# Reading a minibinder's interface with a YdhG-like protein

The target is a YdhG-like domain-containing protein. Its binding site is a patch of beta strands flanked by loops, mixing hydrophobic side chains with positively charged ones.

Target sequence: MGSRKSPSAGSVADYIAGLSPRLRGDVEALRCAILASADDIGEEIKWNAPSFYTGEHFATMRLNGKVPLQLILHLGAKKSSIAHDSIEDPQRLLQWLGPDRACISFRSPGAVAKQVAPVQHIVRQWVHHVPARAAG

Starting minibinder, 65 residues: MFEERVEALKEAVHNGDSELALRLYQEYSKDEDFYYRKQKKIQEEDDPELNEILNVVEDYYLENQ

Structure prediction before any mutation:
């Protein structure tokens, strides 16, 4: 029997445990907010960061920029675009990086906790645009 | 073609020329075939070098909002 807490190589939990205490709280809050947005969202480390999928990966964290925590929303291999107005974002959290790719930036400690509801609103809408792979 | 464009992006990033890298990426991404092939290469092949190039370009873009 292996380690009592290492169910997969490089788990998201292990990644978070290695973060500074300040980042850990915000990253954990974001992780929980995303996972609670729908029942079928999985998580794993991909591209050296926590990444979330429903079949295709659609949301990946980024922690190595000038902003301490960002969430990159994207689509899988499907060739499509998302009209900016098709995602309700009244608080203007999204910064669009391409036709099917956008970023939410969390610039200060506790910012995630203050924005859970609008983040989840965006995630639920974004998931509807993610391609259903053969099994969905 | 695709490989040449990827190499040009990699070279710009390697040289520290983030402005050139962003401009090339934006120009190349107007070509849907380039954009689609880049997405497949990152998503399905988990190309760490290309992913790092994209991270650099996007960080520069976001920094300059």

Every structure here is modelled, and every binding outcome is a prediction, not a measurement.

The binder presents two helices. Helix 3 meets the target's loops at Trp47, Lys79, Pro99 and Asp100, while helix 4 crosses its strands at Arg62, Leu97 and Arg101. Each round makes one or two replacements in the parent, the best design so far.

## The strands and the Trp47 loop

Round 1. Would the p.Ile42Pro and p.Glu58Lys variant lose grip on the target?

Result: Yes, its predicted grip loosens greatly. In the parent, Ile42 rests against target Trp47, and Glu58 forms salt bridges with target Arg62 and Arg101. The variant cannot be placed reliably. Proline may disrupt helix 3 and lysine may repel the arginines, but the effects cannot be separated.

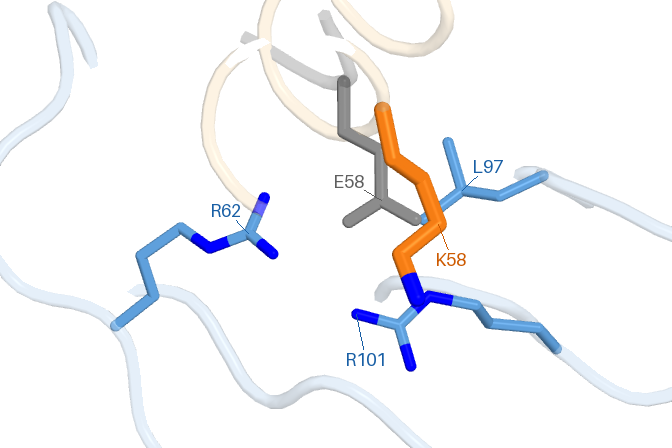
p.Glu58Lys overlaid on the parent, with the old side chain gray, the new one orange, and target Arg62, Leu97 and Arg101 blue. The close-ups each come from a single predicted structure, whose polar contacts are dashed; only those that persist from model to model count as bonds in the text.

Round 2. What do p.Tyr36Phe and p.Leu62Tyr mean for binding?

Result: Greatly reduced predicted binding. The parent's Tyr36 lies against target Lys79, and its Leu62 nestles among target Gln95, Leu97 and Cys103. No convincing complex emerges. Tyrosine may be too bulky at 62, though losing the hydroxyl at 36 could also matter.

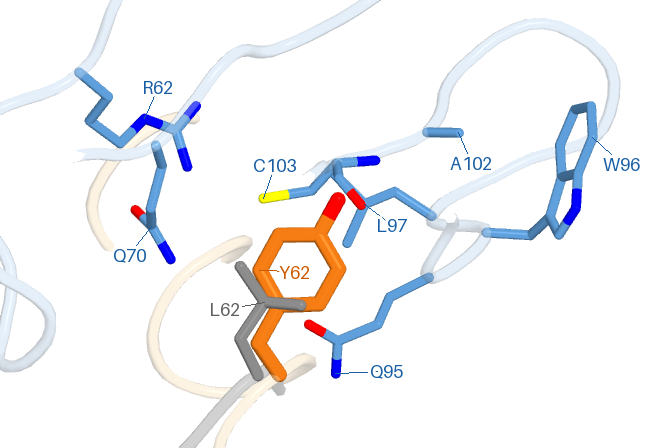
p.Leu62Tyr overlaid on the parent, near target Gln95, Leu97 and Cys103.

Round 3. Does the p.Glu58Met variant bind more tightly than the parent?

Result: No, it is predicted to bind less tightly, and its placement is uncertain. Methionine could still offer a nonpolar surface to target Leu97, but cannot form salt bridges with Arg62 and Arg101. This suggests that glutamate's charge matters.

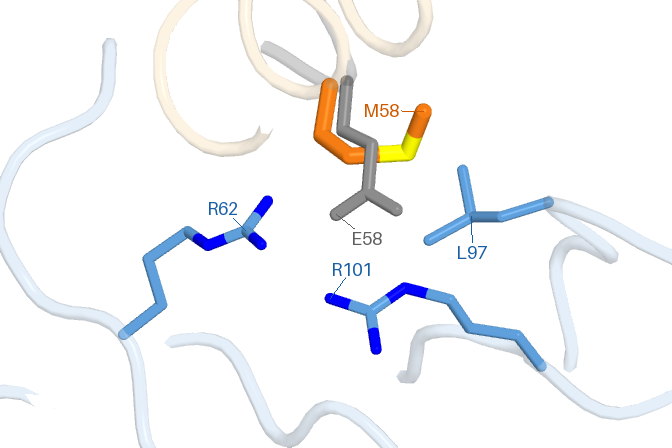
p.Glu58Met overlaid on the parent, near target Arg62, Leu97 and Arg101.

## The loops around Gly76 and Lys66

Round 4. Would p.Gln43His with p.Glu63Asp loosen the binder's grip?

Result: No, its predicted grip tightens, and this becomes the parent. His43 gives up glutamine's hydrogen bond to target His74 but keeps Trp47 and Gly76 and adds Ala77. Asp63 gains a salt bridge to target Lys66, whose backbone now hydrogen-bonds with binder Asp59. Either replacement could be responsible.

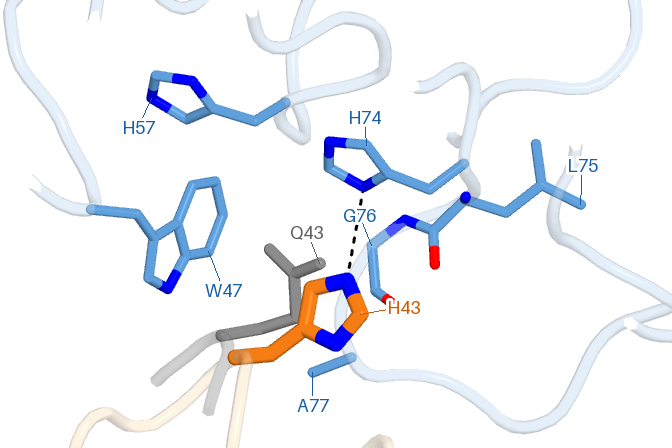
p.Gln43His with target Trp47, His74, Gly76 and Ala77.

Round 5. How do p.Gln39Leu and p.Asp63Glu affect binding?

Result: Enhanced predicted binding, so both carry forward. Position 63 returns to glutamate and keeps the salt bridge to target Lys66. Gln39 only grazes target Asp100 and Arg101, and Leu39 sits just as lightly by Gly76, Ala77 and Asp100. Binder Asp46 gains a salt bridge to target Lys46, but other contacts disappear, leaving the cause unclear.

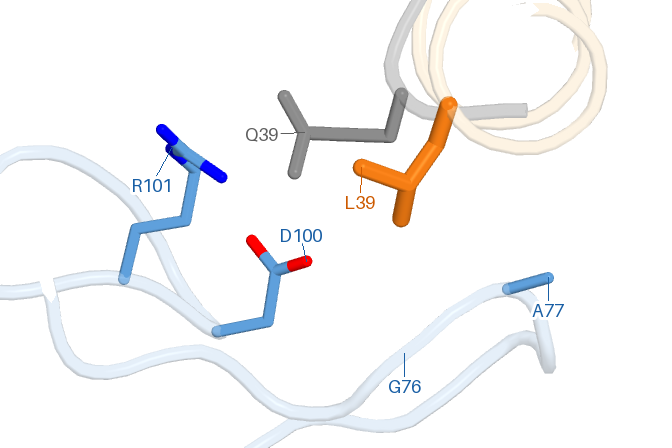
p.Gln39Leu with target Gly76, Ala77, Asp100 and Arg101.

Round 6. Do p.Leu39Phe and p.Tyr61Gln give tighter binding than the parent's?

Result: No, predicted binding is far weaker. Phe39 loses leucine's light touch on the target. Gln61 keeps tyrosine's contact with target Leu97 and adds a hydrogen bond to its backbone. However, the binder shifts, pulling its Tyr35 off target Pro99 and its His43 off target His74 and Gly76. A new hydrogen bond apparently cannot offset these changes.

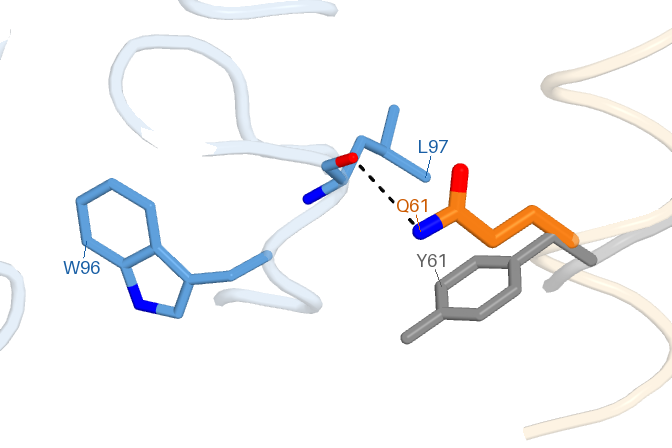
p.Tyr61Gln with target Trp96 and Leu97.

## The Leu97 patch

Round 7. Would the binder lose grip with p.Glu58Lys and p.Leu62Phe?

Result: Yes, its modelled grip loosens sharply, with no dependable bound arrangement. Lysine puts a positive charge where Glu58 pairs with target Arg62 and Arg101, while phenylalanine may crowd leucine's place beside target Leu97. Both are plausible causes.

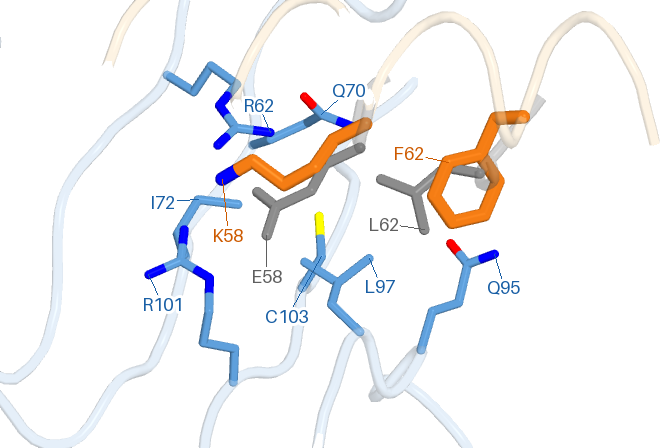
p.Leu62Phe and p.Glu58Lys overlaid on the parent, near target Arg62, Leu97, Arg101 and Cys103.

Round 8. What is the consequence of p.Glu32Lys with p.Leu62His?

Result: Greatly reduced predicted binding, and no trustworthy placement. Lysine cannot keep Glu32's salt bridge to target Lys79, and histidine brings a polar ring to the patch around target Leu97 and Cys103. Either mismatch might be enough.

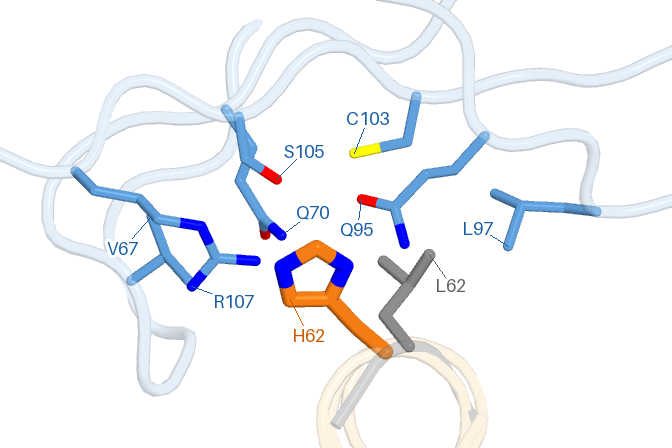
p.Leu62His overlaid on the parent, near target Gln95, Leu97 and Cys103.

## Trp47 and the other loops

Round 9. Does the p.Asn51His variant hold the target more tightly than the parent does?

Result: No, it is predicted to bind far less tightly. Binder Asn51 sits against target Trp47. The larger histidine may not fit there, though the modelled complex is too uncertain to confirm it.

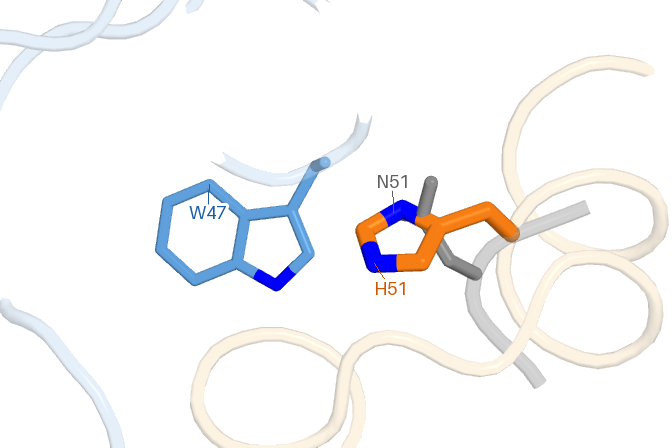
p.Asn51His beside target Trp47.

Round 10. Would p.Leu39Phe with p.Glu44Lys weaken the grip?

Result: Yes, the expected grip loosens greatly, and no clear binding mode remains. In the parent, Leu39 skims the target's loops and Glu44 touches target Ala77. Phenylalanine at 39 now features in two large losses, but never alone. Lysine could also be unwelcome near target Lys78.

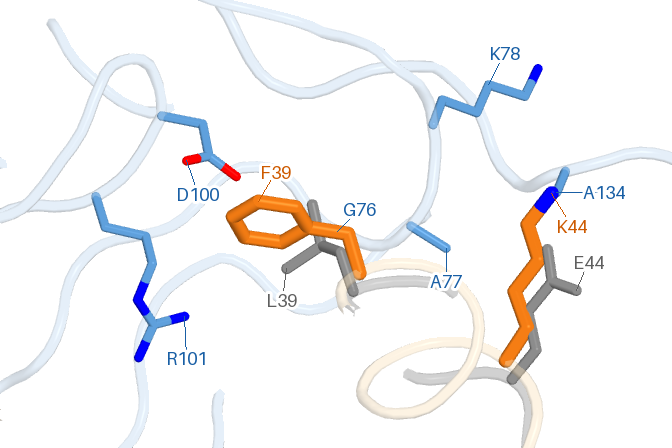
p.Leu39Phe and p.Glu44Lys overlaid on the parent, near target Gly76, Ala77, Lys78 and Asp100.

Round 11. What does p.Ile42Ser do to binding?

Result: Greatly reduced predicted binding. Position 42 keeps its backbone hydrogen bond to target Trp47, but the small, polar serine loses isoleucine's packing against it. The salt bridge from binder Asp46 to target Lys46 also goes. Nonpolar cover for the tryptophan seems important.

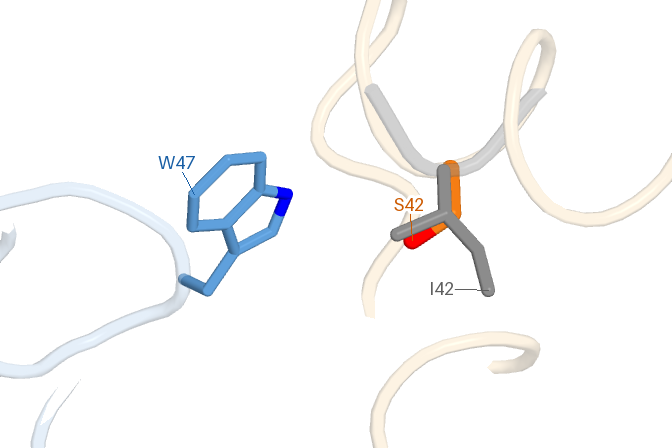
p.Ile42Ser beside target Trp47.

Round 12. Does the p.Lys40Arg and p.Asp59Pro variant bind more tightly than the parent?

Result: No, computed binding is far weaker, with no reliable placement. The parent's Lys40 only brushes target Ala77, whereas its Asp59 hydrogen-bonds to the backbone of target Lys66. Proline cannot make that bond and may distort helix 4, making it the likelier, though unproven, cause.

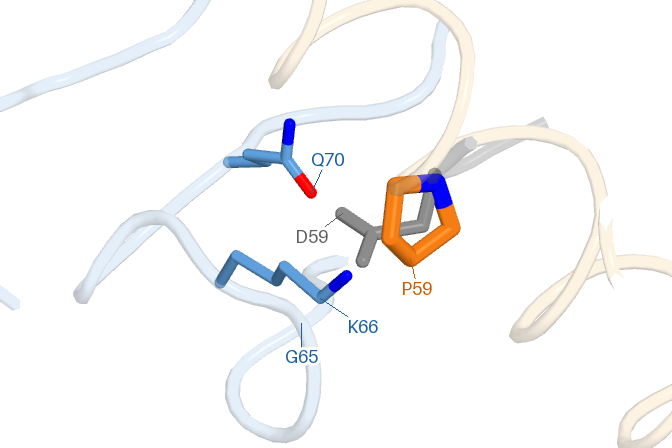
p.Asp59Pro overlaid on the parent, near target Gly65, Lys66 and Gln70.

Round 13. Would the p.His43Met variant lose grip?

Result: No, its predicted grip tightens, and it becomes the parent. Met43 keeps histidine's contacts with target Trp47, His74 and Gly76, drops Ala77, and takes over the backbone hydrogen bond to Trp47 from binder Ile42. Binder Leu39 now settles against target Ala77, and binder Tyr36 against Lys78. A flexible, nonpolar side chain may fit this surface better than a rigid ring.

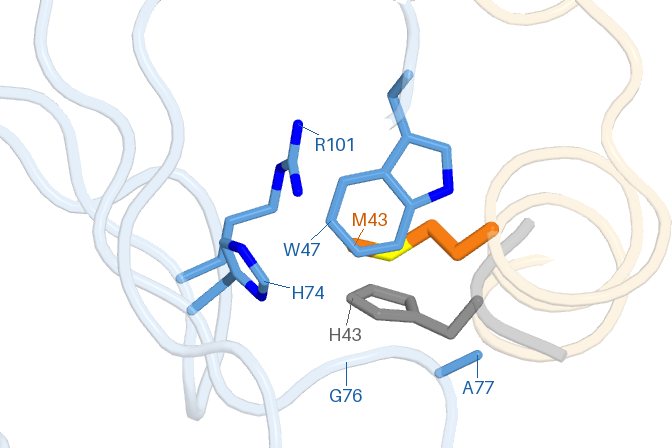
p.His43Met with target Trp47, His74, Gly76 and Ala77.

## The strand surface and its edges

Round 14. How does p.Leu62Ala change binding?

Result: Greatly reduced predicted binding. Alanine loses leucine's contacts with target Gln95, Leu97 and Cys103. New hydrogen bonds, including one from its backbone to target Arg107, apparently cannot compensate. This lone replacement suggests that filling the patch matters.

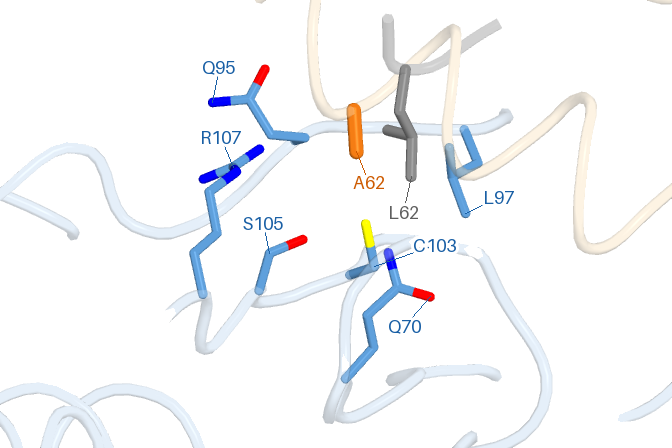
p.Leu62Ala with target Gln95, Leu97, Cys103 and Arg107.

Round 15. Do p.Tyr36Asp and p.Leu54Glu tighten binding relative to the parent?

Result: No, predicted binding is much weaker, and the complex is poorly defined. Binder Tyr36 lies along target Lys78 and Lys79 and hydrogen-bonds to the backbone of Ser80. Aspartate complements the lysines' charge but probably lacks the ring's reach. Binder Leu54 hardly meets target Arg101, yet its replacement may contribute too.

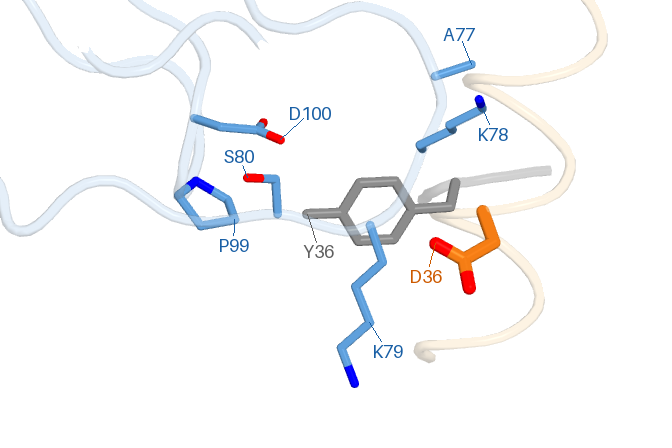
p.Tyr36Asp overlaid on the parent, near target Lys78, Lys79 and Ser80.

Round 16. Would p.Lys40Asp with p.Leu54Tyr loosen the grip?

Result: Yes, the modelled grip loosens greatly. Asp40, like lysine, only grazes target Ala77, while Tyr54 loses leucine's faint contact with target Arg101. These small contact changes do not explain so large a loss.

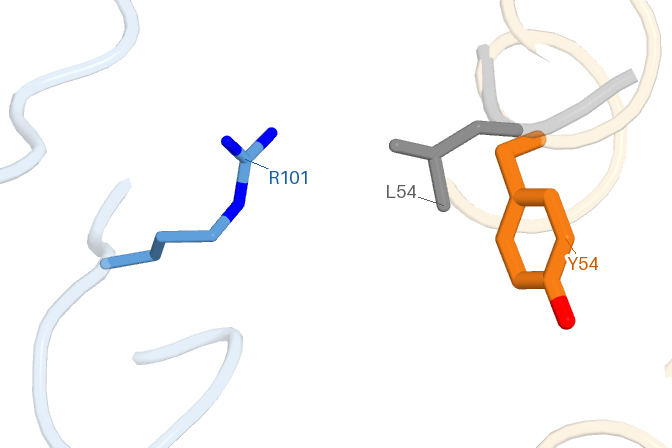
p.Leu54Tyr beside target Arg101.

## The whole interface

The best design comes from round 13. It differs from the start by p.Gln39Leu and p.Gln43Met, and its predicted binding is far better, with a confidently modelled interface.

Final sequence: MFEERVEALKEAVHNGDSELALRLYQEYSKDEDFYYRKLKKIMEEDDPELNEILNVVEDYYLENQ

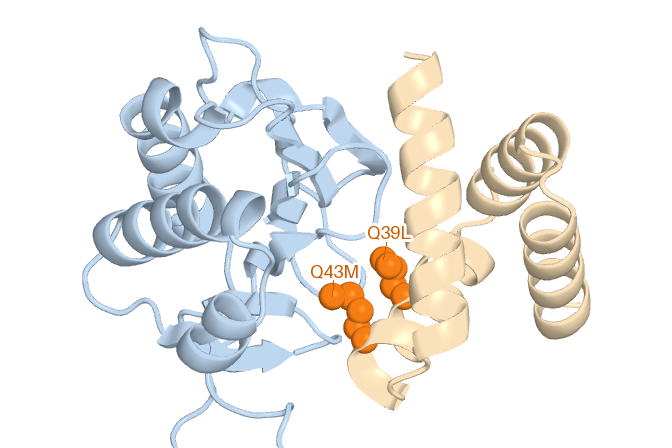
The final complex, with the target pale blue, the binder pale orange, and the p.Gln39Leu and p.Gln43Met side chains as orange spheres.

On binder helix 4, the predictions favor a medium-sized hydrophobic side chain among acidic ones. Leu62 fills the patch of target Gln95, Leu97 and Cys103, Glu58 pairs with target Arg62 and Arg101, and Asp59 and Glu63 engage target Lys66.

On helix 3, they favor nonpolar cover for the target's loops, with Met43 against Trp47, His74 and Gly76. Aromatic Tyr36 and acidic Glu32 meet target Lys79, and Leu39 meets Ala77, though none of these three positions is tested alone.

The predictions argue against removing the charge at binder position 58, trimming Ile42 or Leu62, and putting histidine at 51. On the weaker evidence of paired replacements, they also discourage helix prolines, rings at 39 or 62, and swapping glutamates for lysines opposite this positively charged site.